The target was a nuclear transport factor 2 family protein from Cyanophyceae. Its site lay along an exposed helix and the strands beside it, where aromatic and aliphatic side chains were bordered by polar and acidic ones.

Target sequence: MLPATELRTLIKIAADACQTKNAKAFASLFTATGELIIPGYRFVGKEEIEQVTHSYLGACESVTITIQRIIVEGNQAVVEWVWSSVEKETGKQTYAENAIVVNFKAGAIARWREYSDKKTVNRKP

The binder was a nanobody, numbered here sequentially rather than by an antibody scheme, and it started as: EVQLVESGGGVVQPGGSLRLSCVASRIKLSLFSMAWYRQTPGNQRDWLATIKTDNSTNYADSVKGRFTVSRDNAKNTVYLQMNSLRPEDTALYYCRDGFGAYWGQGTLVTVSS

The predicted pose of the binder on its target:
Amino acid sequence: MLPATELRTLIKIAADACQTKNAKAFASLFTATGELIIPGYRFVGKEEIEQVTHSYLGACESVTITIQRIIVEGNQAVVEWVWSSVEKETGKQTYAENAIVVNFKAGAIARWREYSDKKTVNRKP
Amino acid sequence: EVQLVESGGGVVQPGGSLRLSCVASRIKLSLFSMAWYRQTPGNQRDWLATIKTDNSTNYADSVKGRFTVSRDNAKNTVYLQMNSLRPEDTALYYCRDGFGAYWGQGTLVTVSS
């Protein structure tokens, strides 16, 4: 069982990978059979996770994540964070309040399940 | 490097049909919703059709009933079957993945007498 500080660090690294648009770094945090579950999709393994993350982040001009809270219990965590992004093609802004349930195994992410309260953003110029 | 390559465009008379293909390399298309867009000079790209990973489909009103999107994951290819073509369908046609980073370079469709 890893210390809570190490699990919090892995979550911060995941947020940084998203903000720097580094899909390989994000996918590398998962186990070989790790799951990324987002609304309407489930991806299994580092290759699938990297491919879809690369597309999603690559469509963004910018990504900002503000971590609101991390609750750790044993080998799992719940993360609340705010995602703010700008799409390259249109300049459209996305604002999402996410709750993420993360399960860890052997120092890696075994399952990352997102629940999202997404708003088509409105701070549109 | 990931590539989406459209083909199947050409010149066709009004009322005619064309089938466009979008072949992907270095990604698994089965992971993605895929969409077709078109663009005329001086205008924004218009969304036409989406096929989701479960093969459910949605269409813009302007093409509903005339265009059909489909996919063949074994060939890593998405198709747009275009029937009952009209002069206003003249455009450059693009495919795009549903998360949005990957675009093709387009294939030209011209509908004229």

All structures and outcomes described here were computed rather than measured, and real binding may differ.

In the starting model, the binder's CDR1 lay against the target's Phe43, Glu48, Gln51 and Val52, with a hydrogen bond from binder Ser33 to target Tyr41. CDR3 gathered around target Ser55 and set its own Phe99 in a hydrophobic patch. Framework residues Arg45 and CDR3's Arg96 formed salt bridges with target Glu89 and Glu87, respectively.

The swap L31Y, in CDR1, gave a large predicted loss. Leucine had rested against the target's Phe43, Glu48 and Val52, whereas the tyrosine variant could not be placed reliably. The larger ring may have lacked room in this version of the interface. The starting design remained the running best.

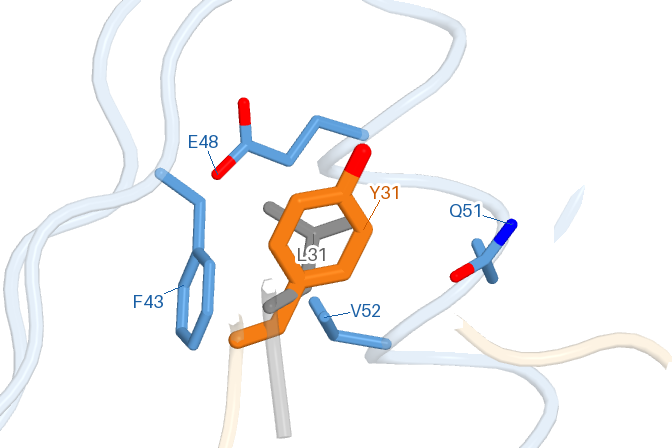
L31Y is shown with the old side chain in gray, the new one in orange, and target Phe43, Glu48, Gln51 and Val52 in blue. These views use one predicted model apiece and draw its polar contacts as dashes; the text follows the consensus of the predictions, so the two can differ.

A101G, in CDR3, brought a predicted gain and became the running best. Alanine had touched target Ser55 and Gly58 and hydrogen-bonded to Ser55 through its backbone. Glycine kept that bond and added one to the serine's own backbone, probably because removing the methyl let the loop approach the helix. Nearby, binder Tyr102 gained a hydrogen bond to the backbone of target Gln51, while binder Lys28 lost its backbone bond to that residue.

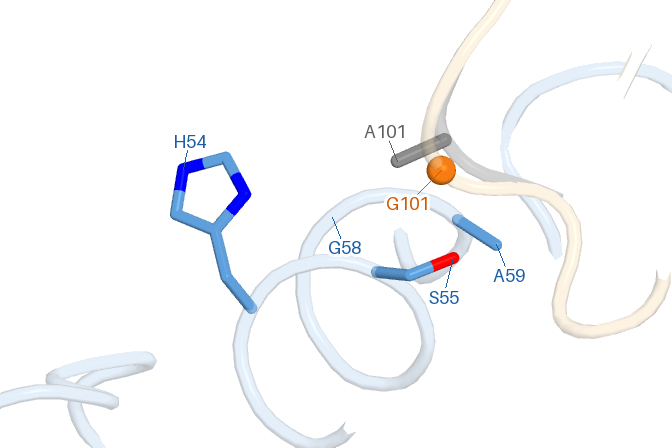
A101G is shown beside target His54, Ser55, Gly58 and Ala59.

F99Y, also in CDR3, led to a large predicted loss. Phenylalanine had nestled among the target's Ile38, Tyr41, Phe43, Val52, Ser55 and Tyr56, and tyrosine no longer reached Ile38 or Tyr41. Burying a hydroxyl without a partner is costly, which may explain the result.

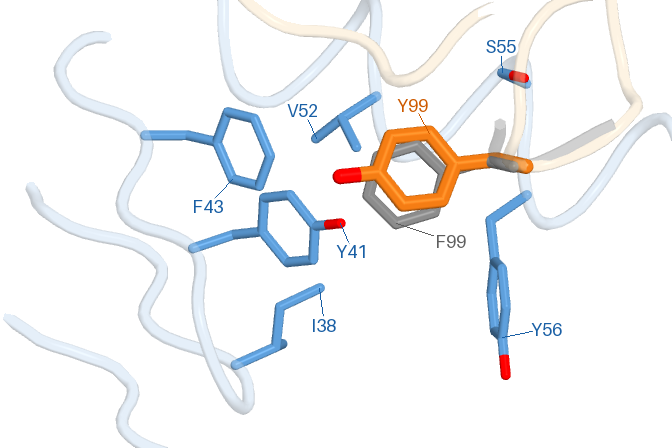
F99Y appears among target Ile38, Tyr41, Phe43, Val52, Ser55 and Tyr56.

Lengthening a CDR3 acid with D97E produced a large predicted loss. Aspartate had hydrogen-bonded to target Ser55, and with glutamate no dependable complex emerged. Since the charge was unchanged, the reach of the side chain probably mattered.

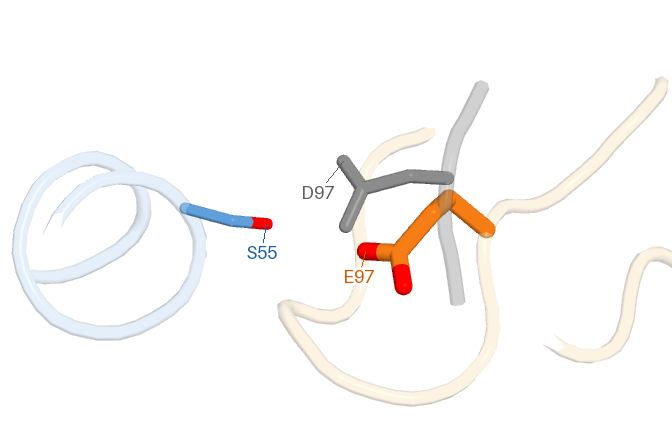
D97E is drawn with target Ser55.

K28F, in CDR1, left the prediction about level and was not kept. Lysine's salt bridge to target Glu48 gave way to packing against Glu47 and Gln51 and a backbone hydrogen bond to Gln51, which binder Leu31 now touched as well. The new contacts may have offset the lost charge pair.

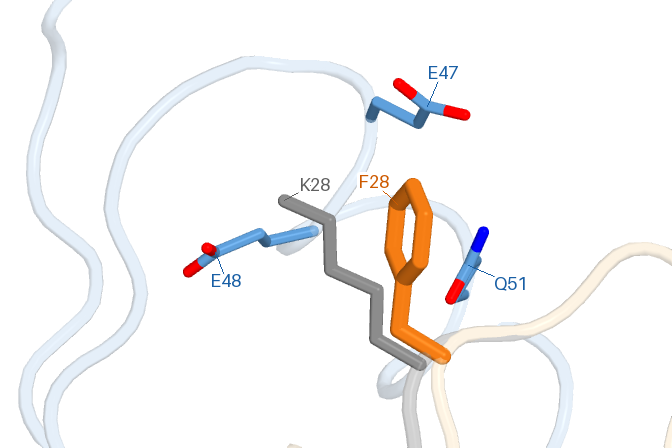
K28F is shown near target Glu47, Glu48 and Gln51.

With Y102L, at the end of CDR3, came a large predicted loss. Tyrosine had lain against target His54 and Ser55, hydrogen-bonding to His54 and the Gln51 backbone, whereas leucine retained only the Ser55 contact. Binder Phe32 also parted from target Gln51, and binder Ser33 lost its bond to target Tyr41, suggesting that the disturbance spread into CDR1.

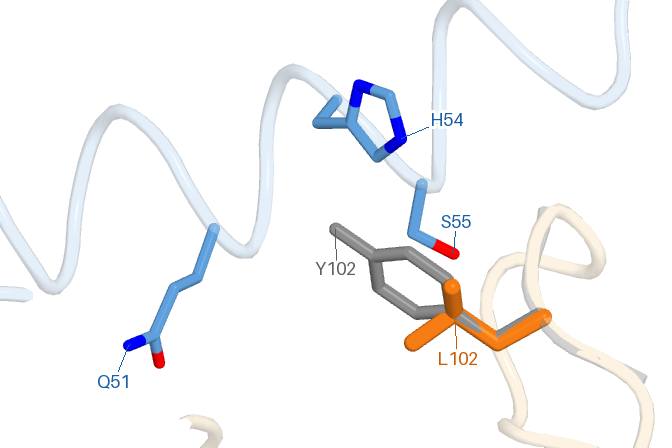
Y102L appears with target Gln51, His54 and Ser55.

The CDR1 variant I27E showed a large predicted loss. Isoleucine had leaned on target Gln51, and the glutamate variant had no trustworthy placement. An acid may have been a poor substitute for nonpolar packing beside a helix that already carried negative charges.

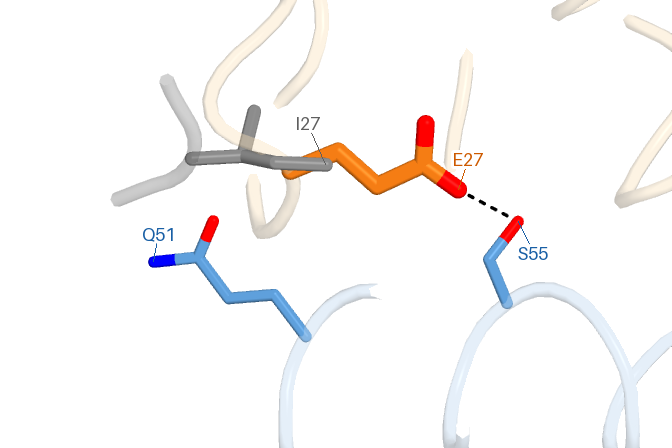
I27E is drawn beside target Gln51 and Ser55.

F32I, in CDR1, resulted in a large predicted loss. Phenylalanine had covered target Gln51 and Val52, but isoleucine met Tyr41 instead, and the binder shifted. Binder Ile27 picked up target Val52 and binder Tyr102 bonded to the backbone of target Ser55, yet that serine lost its packing with binder Phe99 and its hydrogen bonds with binder Gly101. The ring apparently helped hold CDR3 in register.

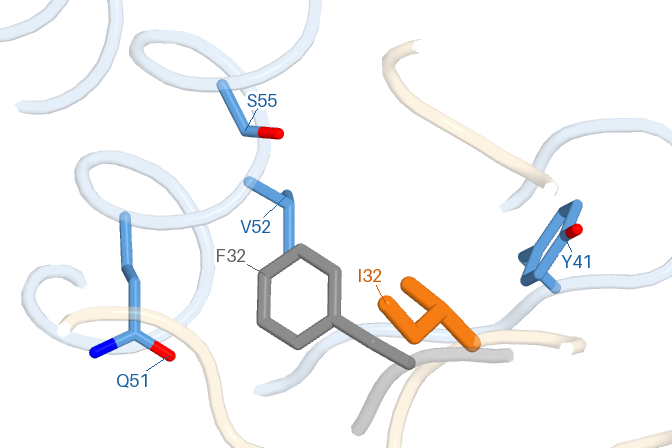
F32I is shown with target Tyr41, Gln51, Val52 and Ser55.

R26S, in CDR1, made no appreciable predicted difference, so arginine stayed. Both residues hydrogen-bonded to target Gln51 through the backbone, a contact that seemed to need little from the side chain.

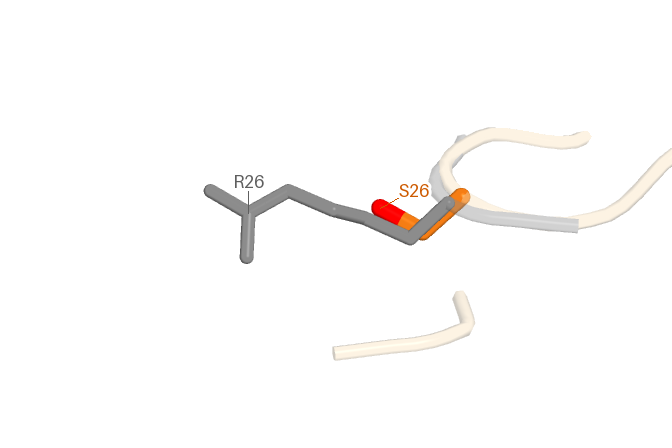
R26S is shown with no target residue close enough to draw.

The swap F32L gave a predicted loss. Where the ring had pressed against target Gln51 and Val52, leucine only grazed Tyr41 and Val52. Hydrophobic character alone seemed insufficient without phenylalanine's length and flat face.

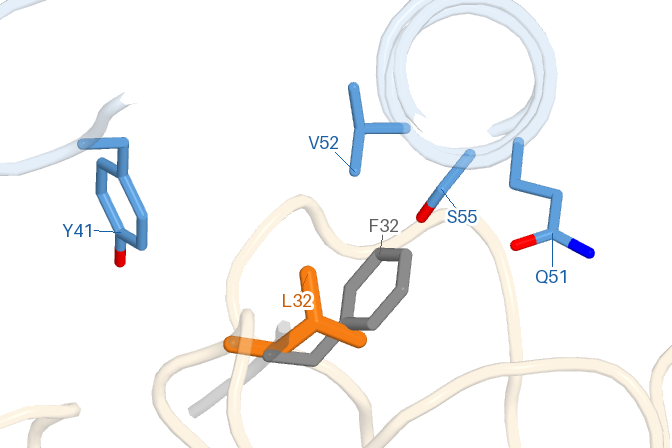
F32L appears beside target Tyr41, Gln51, Val52 and Ser55.

Putting threonine into CDR3 with G101T caused a large predicted loss. Glycine's backbone had bonded closely to target Ser55, and the variant yielded no convincing arrangement. A branched side chain probably could not fit so near the helix.

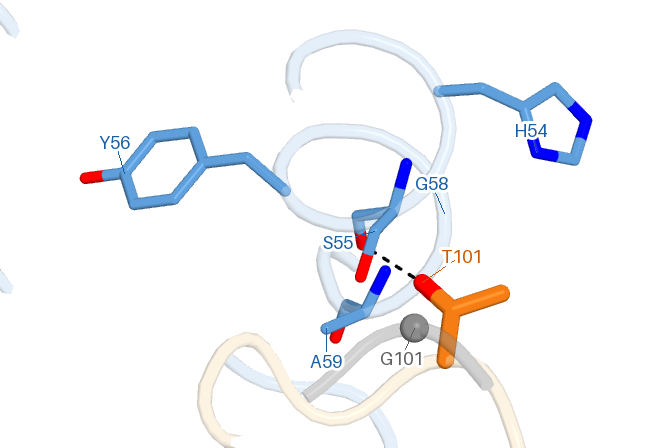
G101T is drawn with target His54, Ser55, Tyr56, Gly58 and Ala59.

For F99W, the outcome was a predicted loss. Tryptophan touched the same target residues as phenylalanine, and binder Lys28 even regained its backbone bond to target Gln51. The contacts did not explain the result, though the bigger ring may have fitted less comfortably.

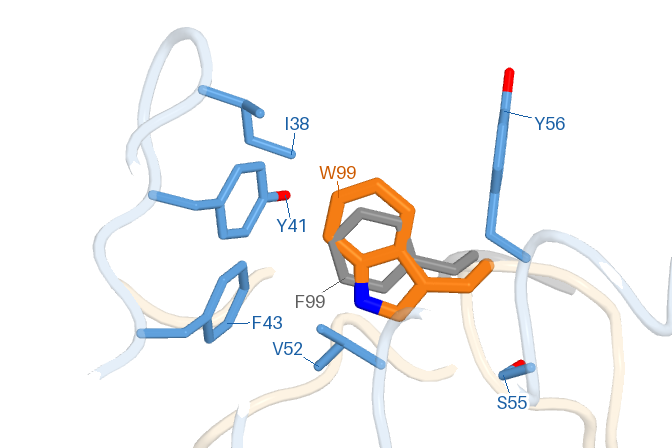
F99W is shown among target Ile38, Tyr41, Phe43, Val52, Ser55 and Tyr56.

F32D brought a large predicted loss. With the ring that had covered target Gln51 and Val52 replaced, the binder's position became uncertain. A short, charged side chain presumably offered little to the valine's nonpolar surface.

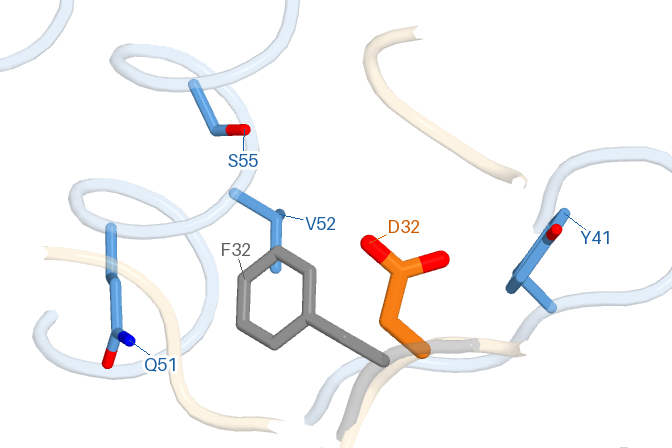
F32D is drawn near target Tyr41, Gln51, Val52 and Ser55.

The G101K variant registered a large predicted loss. Lysine lay along target His54, Ser55, Gly58 and Ala59, and binder Phe32 gained contact with Ser55, but glycine's backbone bonds to that serine were gone. Binder Tyr102 also lost its packing against target His54 and its bond to the Gln51 backbone. Added side-chain contact seemed a poor trade for a close backbone approach.

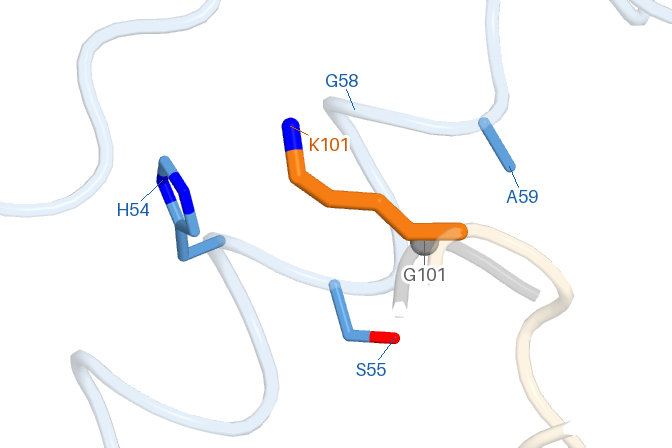
G101K appears with target His54, Ser55, Gly58 and Ala59.

D97I led to a large predicted loss. Isoleucine's side chain could not replace aspartate's hydrogen bond to target Ser55, and no reliable binding mode was found. Taken with the glutamate variant, this suggested a need for both polarity and short reach.

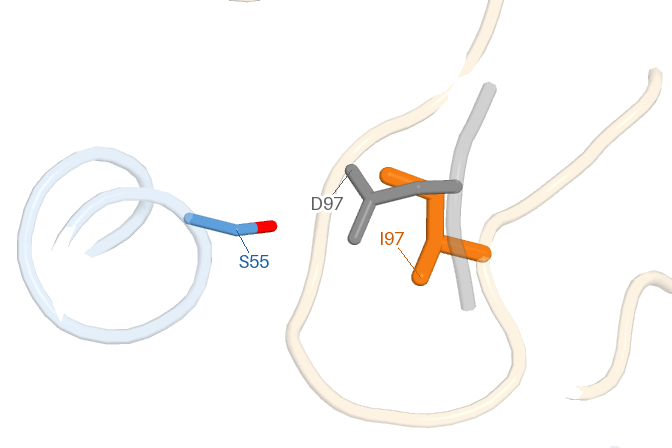
D97I is shown beside target Ser55.

Removing a hydroxyl with Y102F gave a predicted gain, and the swap joined A101G in the running best. The ring still lay against target His54 and Ser55, although tyrosine's hydrogen bonds to His54 and Gln51 disappeared. In CDR1, Lys28 recovered its backbone bond to target Gln51, and Leu31 gained contact with the same residue. Set beside the leucine variant, this pointed to the aromatic ring as the useful part of tyrosine.

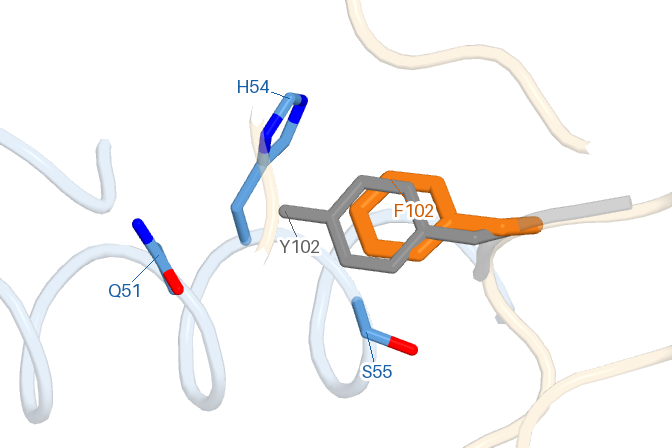
Y102F is drawn with target Gln51, His54 and Ser55.

L31Y, now made on the design carrying A101G and Y102F, produced a predicted gain and was carried forward. Leucine had touched target Phe43, Glu48, Gln51 and Val52, whereas tyrosine lay against Glu47, Glu48 and Gln51 and hydrogen-bonded to Glu47. Binder Lys28 moved its salt bridge from target Glu48 to Glu47 and packed there too. Binder Ser33 lost its bond to target Tyr41, and binder Arg96 its salt bridge to target Glu87.

The same swap had given a large predicted loss in the starting design. The CDR3 changes may have seated the binder so that tyrosine could turn toward polar helix residues, but no variant showed whether one or both were needed.

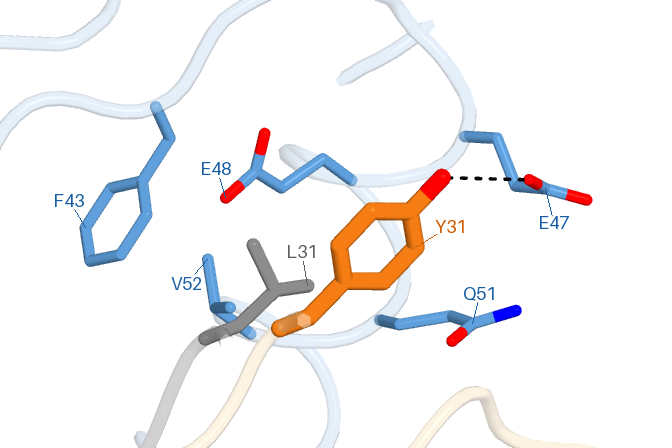
L31Y appears with target Phe43, Glu47, Glu48, Gln51 and Val52.

After K28N, the prediction was essentially unchanged, and lysine was retained. Asparagine gave up the packing and salt bridge with target Glu47 but preserved the backbone bond to Gln51. As with phenylalanine here, the positive charge appeared dispensable.

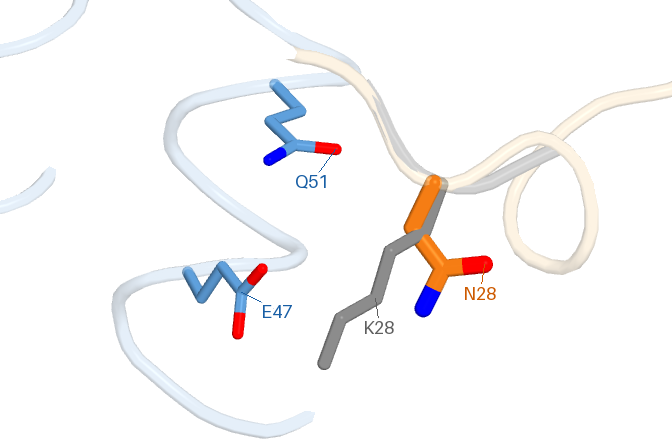
K28N is shown near target Glu47 and Gln51.

G100N, in CDR3, came out as a large predicted loss. Glycine had only brushed target Ser55 and Ala59, yet the asparagine variant could not be positioned with any certainty. Such light contacts explained little, and the loop may have needed glycine's small size or backbone freedom.

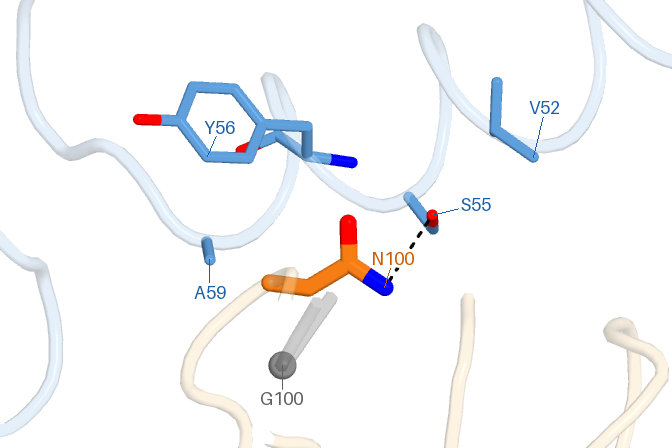
G100N is drawn with target Val52, Ser55, Tyr56 and Ala59.

The best design overall combined L31Y, A101G and Y102F, with a large predicted gain over the start and a confidently modelled interface. Its sequence was: EVQLVESGGGVVQPGGSLRLSCVASRIKLSYFSMAWYRQTPGNQRDWLATIKTDNSTNYADSVKGRFTVSRDNAKNTVYLQMNSLRPEDTALYYCRDGFGGFWGQGTLVTVSS

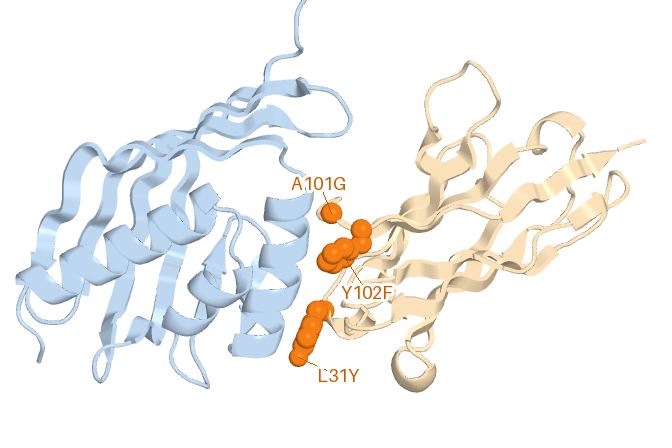
The whole final complex is shown with the target in pale blue, the binder in pale orange, and the side chains changed by L31Y, A101G and Y102F as orange spheres.

The predictions favored a binder that held CDR3 closely against the target helix around Ser55. On the binder, that meant a short hydrogen-bonding Asp97, glycines at 100 and 101, Phe99 in the hydrophobic patch, and Phe102 against target His54. In CDR1 they favored nonpolar Ile27 against target Gln51 and aromatic Phe32 across Gln51 and Val52. Binder Tyr31, reaching target Glu47, was favored in the design that already carried both CDR3 swaps, so a rejected swap could merit another try after the interface changed.

Binder positions 26 and 28 tolerated the replacements tried, while the salt bridge from binder Arg45 to target Glu89 persisted but went untested. The predictions disfavored added bulk at binder positions 100 and 101, a hydroxyl or larger ring at 99, aliphatic replacements for the rings at 32 and 102, acids at 27 and 32, and a longer or nonpolar side chain at 97.